The target is a HigA family addiction module antidote protein from Alphaproteobacteria.

Target sequence: MTNPLLKGIRPVHPAEILREDVLPALGRPKAEIARLMGISRQTLYDLLNERQPVTAQMALRIGKLTGTTAESWLRMQGRYDMKVAERAMADEIAKIPTLGEAA

Starting nanobody, numbered sequentially along the chain: QWQLVESGGGLVQAGGSLRLSCTASGFPLALADVAWYRQTAGNEREWVAFIYFRGSTDYAKSVKGRFTISRDNAKNTVYLQMNSLKPEDTAVYYCATSLNIFWEPGDKLYWGQGTPVTVSS

Backbone model:
Amino acid sequence: MTNPLLKGIRPVHPAEILREDVLPALGRPKAEIARLMGISRQTLYDLLNERQPVTAQMALRIGKLTGTTAESWLRMQGRYDMKVAERAMADEIAKIPTLGEAA
Amino acid sequence: QWQLVESGGGLVQAGGSLRLSCTASGFPLALADVAWYRQTAGNEREWVAFIYFRGSTDYAKSVKGRFTISRDNAKNTVYLQMNSLKPEDTAVYYCATSLNIFWEPGDKLYWGQGTPVTVSS
């Protein structure tokens, strides 16, 4: 089934979702959230300030804490990273041929 | 571990109103994209309304202007307010979510058991 609202939606950074949606929904102090996730407070701050990406290991911790699928957090990080790279590398990528196309 | 439960269905005369509820346990709907679908006998489920966890909404053309989807995160509940009901709105209404942050095409969907709505002429 197709989700009609996904059309036109820009990728969001996972840290934005954590700051703006997850932390408010949990309603717990950050120190408690870090403890429940089994990470340091500094690691949590780095994640929230975009100094650390959501890795597979971090996606597992976030998914367990929130009841969401861990893979969807990793997927969100990947989509954001792709959008950033596409913008930054647009000219470089345009120079790469697609094999099988006429020159 | 978690559960979606629809309620609020029933029998109503054409032109009337009903409010359906979709309540979750074991999963915070505040973090979920939620949709309402409906199904008539012999047909596939038809999308009706959609709400993002961030609050934006969309509707099927056949219900736009008559139905309103909304959310009460404190009650972990999504509502479908159905006004100006017509006999063709008769169906079993289901709520659905993917448990993913951002629902995408192809995601596995999780459904409630449905709440029947009958609109008499």

All structures and binding effects here are computed predictions, not measurements.

## Candidate 1: Leu109

Changing the binder's leucine 109 to histidine, in CDR3, has an essentially neutral predicted effect. Neither side chain keeps a steady hold on the target. Elsewhere, contacts with the target's N-terminus trade off, as Met1 and Asn3 gain partners while Pro4 and Leu5 lose them. The starting design remains the baseline.

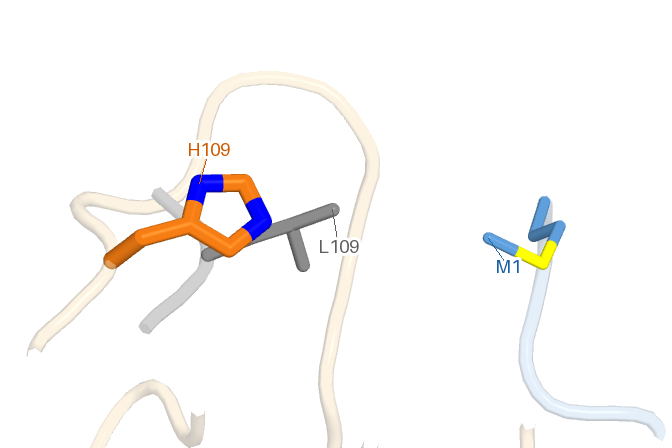
Leucine 109 to histidine near target Met1, with the old side chain gray, the new one orange and the target blue. These views use one predicted model apiece and draw its polar contacts as dashes; the text follows the consensus of the predictions, so the two can differ.

## Candidate 2: Asp58, Asn100, Trp103

Aspartate 58 to phenylalanine, asparagine 100 to glutamine and tryptophan 103 to valine together score far below the baseline. Binder Asn100 originally hydrogen-bonds to target Thr69 and rests against Ser72, while the other two only graze the target. The candidate has no reliable binding pose, so the cause is unresolved.

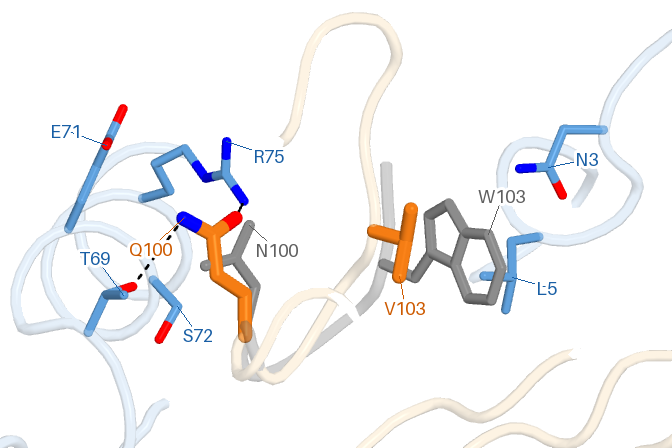
Asparagine 100 to glutamine and tryptophan 103 to valine, with target Asn3, Leu5, Thr69 and Ser72.

## Candidate 3: Gly106

Glycine 106 to isoleucine is predicted to destabilize the complex severely. This CDR3 glycine has no persistent target contact, yet without it the binder cannot be confidently placed. The loop may need glycine's backbone freedom or small size.

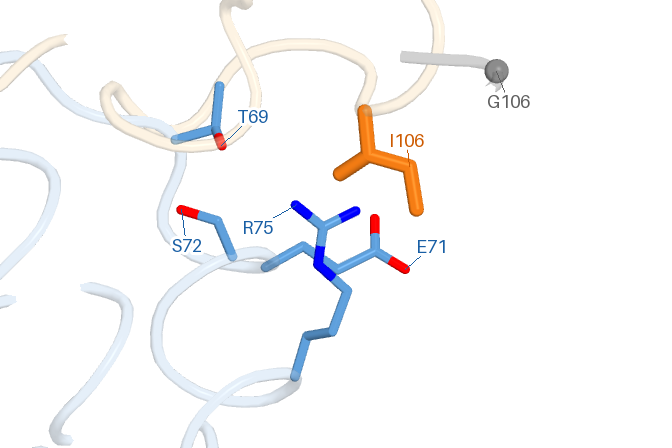
Glycine 106 to isoleucine, overlaid on the baseline pose beside target Thr69, Glu71, Ser72 and Arg75.

## Candidate 4: Pro28

With proline 28 to methionine in CDR1, the design outperforms the baseline in silico. Proline only brushes target Thr66, whereas methionine packs against Ala25. A longer, flexible nonpolar side chain plausibly reaches this helix surface better. This becomes the baseline.

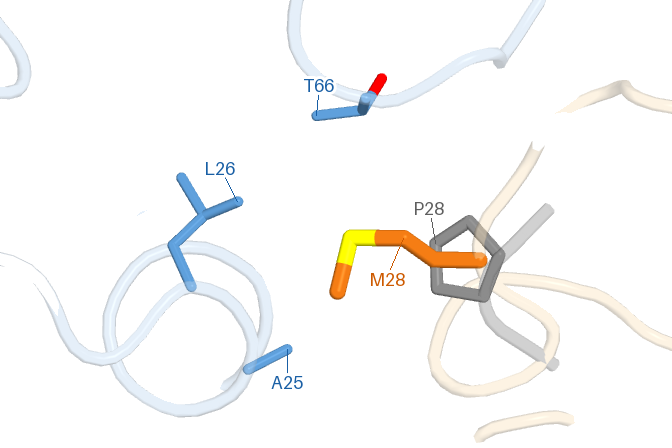
Proline 28 to methionine, with target Ala25, Leu26 and Thr66.

## Candidate 5: Leu31, Asn100

The predicted effect of leucine 31 to isoleucine with asparagine 100 to serine is positive. In CDR1, Ile31 retains the nonpolar packing on target Val22 and Thr66 but drops Asp21. In CDR3, Ser100 gives up the hydrogen bond to target Thr69 and only skims the surface. These thinner contacts do not explain the gain. Both substitutions are carried forward.

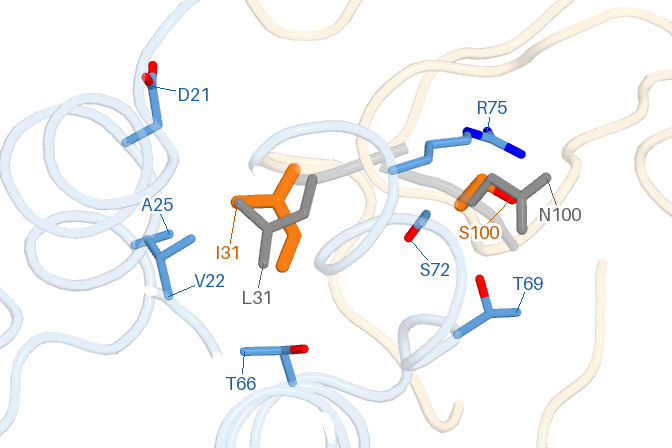
Leucine 31 to isoleucine and asparagine 100 to serine, with target Asp21, Val22, Thr66, Thr69 and Ser72.

## Candidate 6: Asp58, Trp103

A design with aspartate 58 to serine and tryptophan 103 to methionine is expected to be a weaker binder. The shorter Ser58 in CDR2 loosens the contact with target Pro4, and binder position 103 loses its backbone hydrogen bond to target Asn3. Either loss could contribute, and the baseline stays.

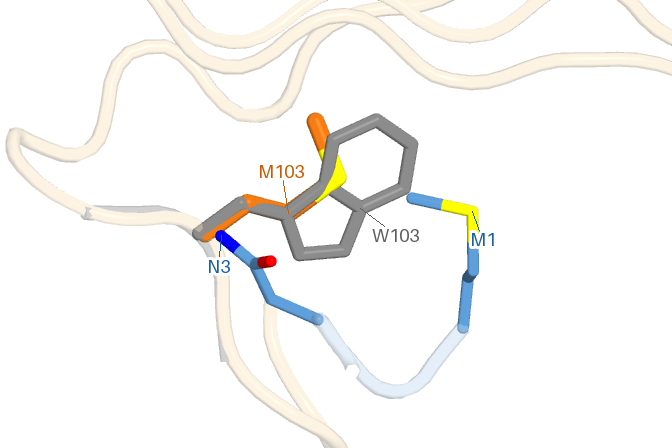
Tryptophan 103 to methionine, with target Met1 and Asn3.

## Candidate 7: Ala32, Tyr52, Trp103

Alanine 32 to serine, tyrosine 52 to serine and tryptophan 103 to methionine score about level with the baseline and are not kept. Binder position 32 stays out of steady contact. Removing the ring at 52 forfeits packing on target Leu5, but binder Met103 takes up that leucine, perhaps compensating.

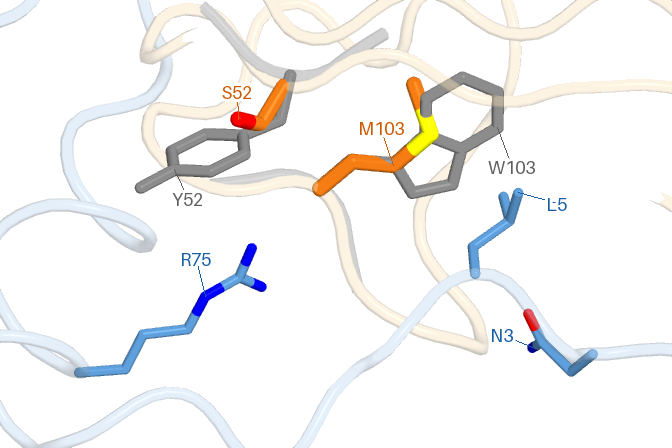
Tryptophan 103 to methionine and tyrosine 52 to serine, with target Asn3, Leu5 and Arg75.

## Candidate 8: Asp33, Trp103

Aspartate 33 to leucine with tryptophan 103 to tyrosine underperforms by a wide margin in silico. Binder position 33 still touches target Leu5, but Tyr103 lacks the backbone hydrogen bond to target Asn3. Binder Phe102 and Glu104 also lose packing on target Ile17 and Arg75, respectively. A less well seated CDR3 may outweigh the contacts that CDR1 gains.

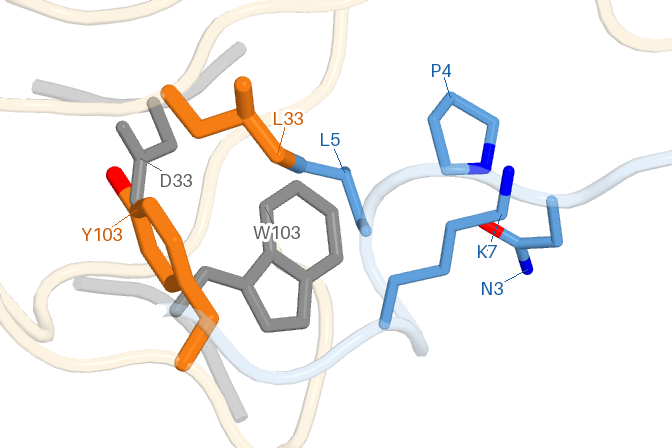
Tryptophan 103 to tyrosine and aspartate 33 to leucine, with target Asn3, Pro4, Leu5 and Lys7.

## Candidate 9: Tyr52, Arg54

For tyrosine 52 to threonine with arginine 54 to glutamine, both in CDR2, the predicted effect is negative. Arg54 forms salt bridges with the target's acidic helix face of Glu16, Glu20 and Asp21, which neutral glutamine cannot reproduce. Binder Thr52 also loses target Leu5, so charge may be only part of the explanation.

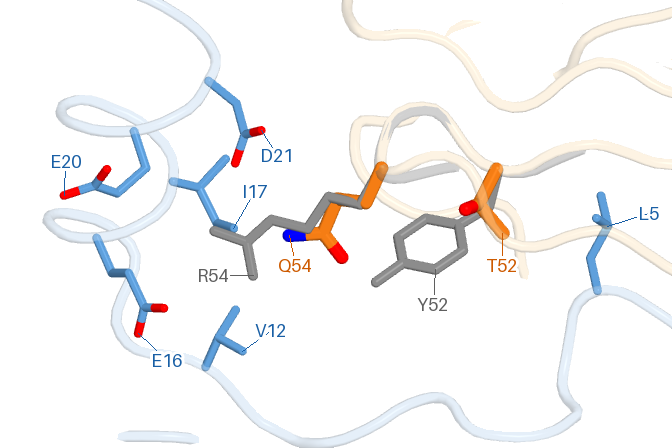
Arginine 54 to glutamine and tyrosine 52 to threonine, with target Leu5, Glu16, Glu20 and Asp21.

## Candidate 10: Tyr52, Ser100

Tyrosine 52 to tryptophan and serine 100 to tyrosine are expected to give a much weaker binder. Trp52 leaves target Leu5 for the stretch from Met1 to Pro4. Binder Tyr100 lies across target Thr69, Ser72 and Arg75 and hydrogen-bonds to Glu71. However, the pose shifts, and binder Met28 and Phe50 lose target Ala25 and Leu5, respectively. The larger rings may win their contacts by displacing the binder.

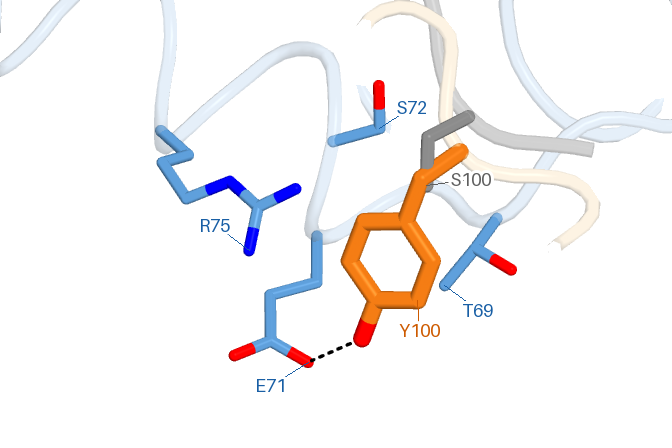
Serine 100 to tyrosine, with target Thr69, Glu71, Ser72 and Arg75.

## Candidate 11: Leu29, Ala32, Trp103

Leucine 29 to phenylalanine, alanine 32 to serine and tryptophan 103 to methionine are together predicted to stabilize the complex. Met103 keeps the backbone hydrogen bond to target Asn3 and adds packing on Met1.

Binder positions 29 and 32 make no lasting target contact, but their neighbors gain some: Phe27 meets target Gly67, and Met28 adds target Val22 and a backbone-to-backbone hydrogen bond with Thr66. CDR1 may be better shaped, although CDR2 sheds some packing. No substitution can be credited alone, and all three enter the baseline.

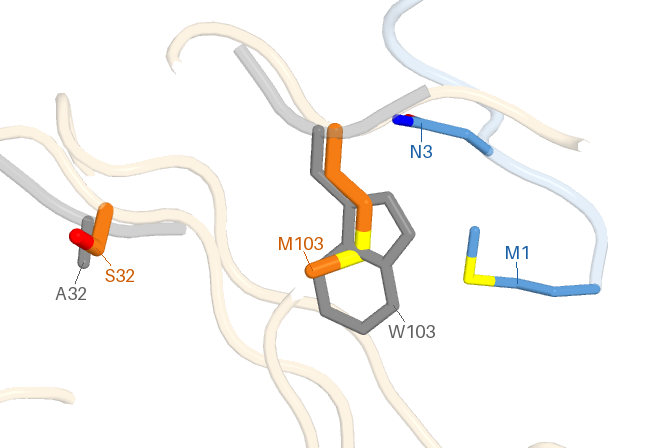
Tryptophan 103 to methionine and alanine 32 to serine, with target Met1 and Asn3.

## Candidate 12: Met28

Methionine 28 to glutamate scores below the new baseline. The backbone hydrogen bond and packing with target Thr66 survive, but contact with Val22, Ala25 and Leu26 disappears. A charged carboxylate is probably a poor match for that nonpolar patch.

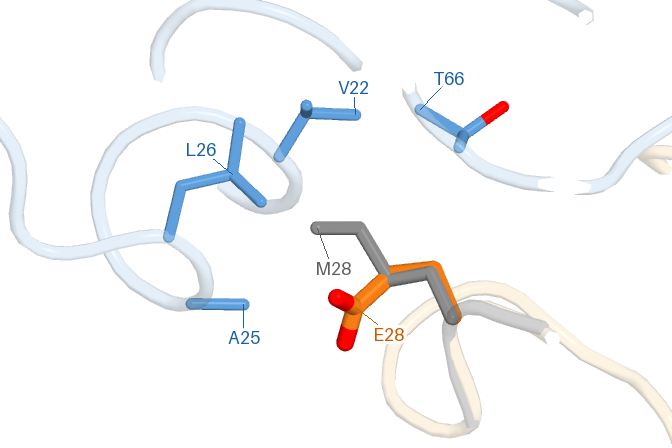
Methionine 28 to glutamate, with target Val22, Ala25, Leu26 and Thr66.

## Candidate 13: Phe50, Arg54, Ser100

Phenylalanine 50 to tyrosine, arginine 54 to tryptophan and serine 100 to isoleucine have a strongly negative predicted effect. In the baseline, Phe50 rests on target Asn3 and Leu5, while binder Arg54 pairs with the acidic patch and Ser100 makes only light contact. Lost charge and added bulk are plausible causes, but no trustworthy pose emerges to test them against.

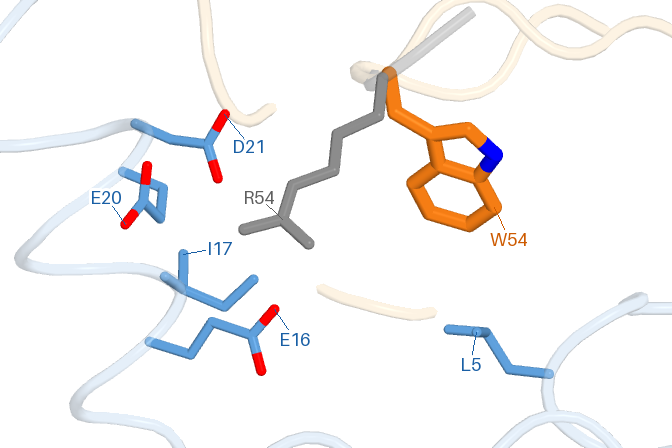
Arginine 54 to tryptophan, with target Glu16, Ile17, Glu20 and Asp21.

## Candidate 14: Met28, Ile31, Asp58

Combining methionine 28 to proline, isoleucine 31 to leucine and aspartate 58 to glutamate underperforms severely in silico. The first two restore starting residues where the baseline covers target Val22 and Thr66, and the third lengthens a side chain beside target Pro4. The modeled placement is too uncertain to show which matters.

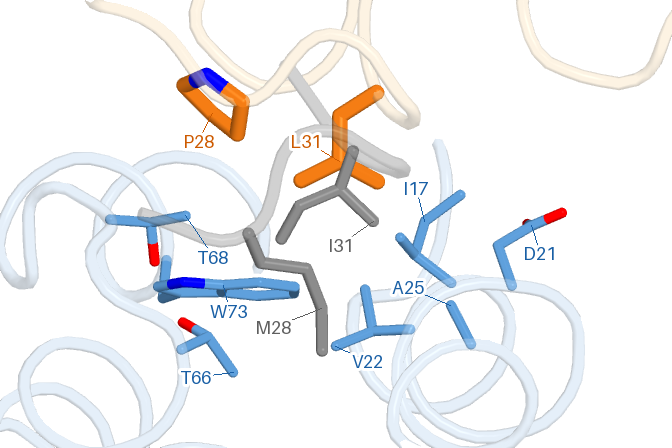
Isoleucine 31 to leucine and methionine 28 to proline, with target Val22, Ala25, Thr66 and Trp73.

## Candidate 15: Met28

Methionine 28 to tryptophan is predicted to destabilize the complex. Of methionine's target partners, only Leu26 remains, and the backbone hydrogen bond is gone. Binder Phe27 and Ile31 also lose contacts along target Thr66 to Thr68. Hydrophobicity alone seems insufficient, since a rigid ring may not fit where methionine can bend.

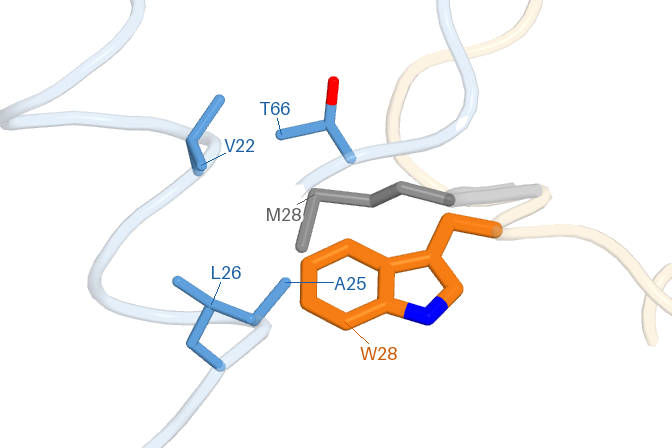
Methionine 28 to tryptophan, with target Val22, Ala25, Leu26 and Thr66.

## Candidate 16: Ser100

With serine 100 to aspartate, the design is expected to be a weaker binder. Aspartate replaces serine's light touch with a hydrogen bond to target Thr69, packing on Ser72 and a salt bridge to Arg75. Yet binder Phe102 loses its backbone hydrogen bond to that arginine, and binder Ile101 and Asp58 lose target Ile17 and Pro4, respectively. The new polar contacts may not repay that disruption and the cost of desolvating a charge.

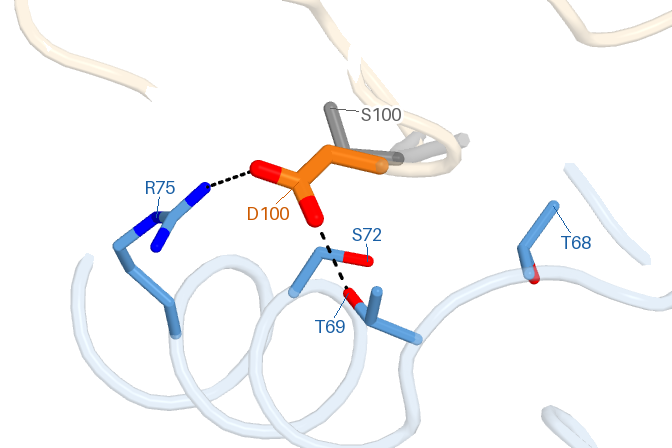
Serine 100 to aspartate, with target Thr68, Thr69, Ser72 and Arg75.

## Candidate 17: Ile31, Ser100

Reverting isoleucine 31 to leucine and serine 100 to asparagine scores below the baseline, in agreement with candidate 5. Asn100 regains its hydrogen bond to target Thr69, but binder Leu31 lacks isoleucine's contacts with target Thr68 and Trp73. Binder Met28 also loses its backbone bond with target Thr66. Isoleucine's branching may seat CDR1 better, though the pair's effects cannot be separated.

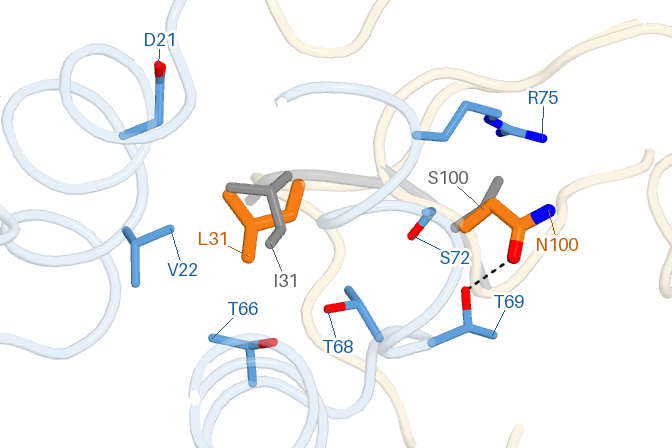
Isoleucine 31 to leucine and serine 100 to asparagine, with target Val22, Thr66, Thr68, Thr69 and Ser72.

## What the predictions favor

Candidate 11 is the best design overall and scores far above the start, with moderate confidence in its modeled interface. It carries Met28, Phe29, Ile31, Ser32, Ser100 and Met103.

Final sequence: QWQLVESGGGLVQAGGSLRLSCTASGFMFAISDVAWYRQTAGNEREWVAFIYFRGSTDYAKSVKGRFTISRDNAKNTVYLQMNSLKPEDTAVYYCATSLSIFMEPGDKLYWGQGTPVTVSS

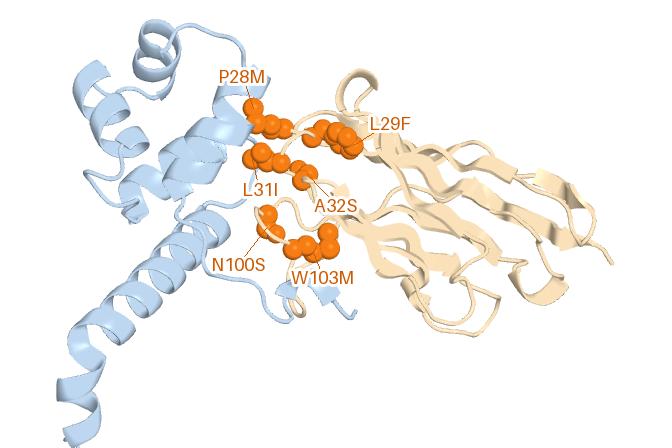
The final complex, with the target pale blue, the binder pale orange and side chains that differ from the start as orange spheres.

In CDR1, the predictions favor flexible, nonpolar Met28 against target Val22, Ala25 and Leu26, with branched Ile31 reaching target Thr66, Thr68 and Trp73. In CDR2, they favor positive Arg54 facing target Glu16, Glu20 and Asp21, and aromatic Phe50 and Tyr52 on target Leu5.

In CDR3, hydrophobic Ile101 and Phe102 cover target Ile17 and Met76, while acidic Glu104 and Asp107 pair with target Arg75. Backbone hydrogen bonds tie binder Leu99 to target Thr69 and binder Met103 to target Asn3. Small, neutral serine is favored at binder position 100, and glycine at 106.

The predictions argue against glutamate or tryptophan at binder position 28, aspartate at 100 and isoleucine at 106. Combinations that remove Arg54 or enlarge residue 100 also fare poorly. Added contacts appear least useful when they unseat the ones already there.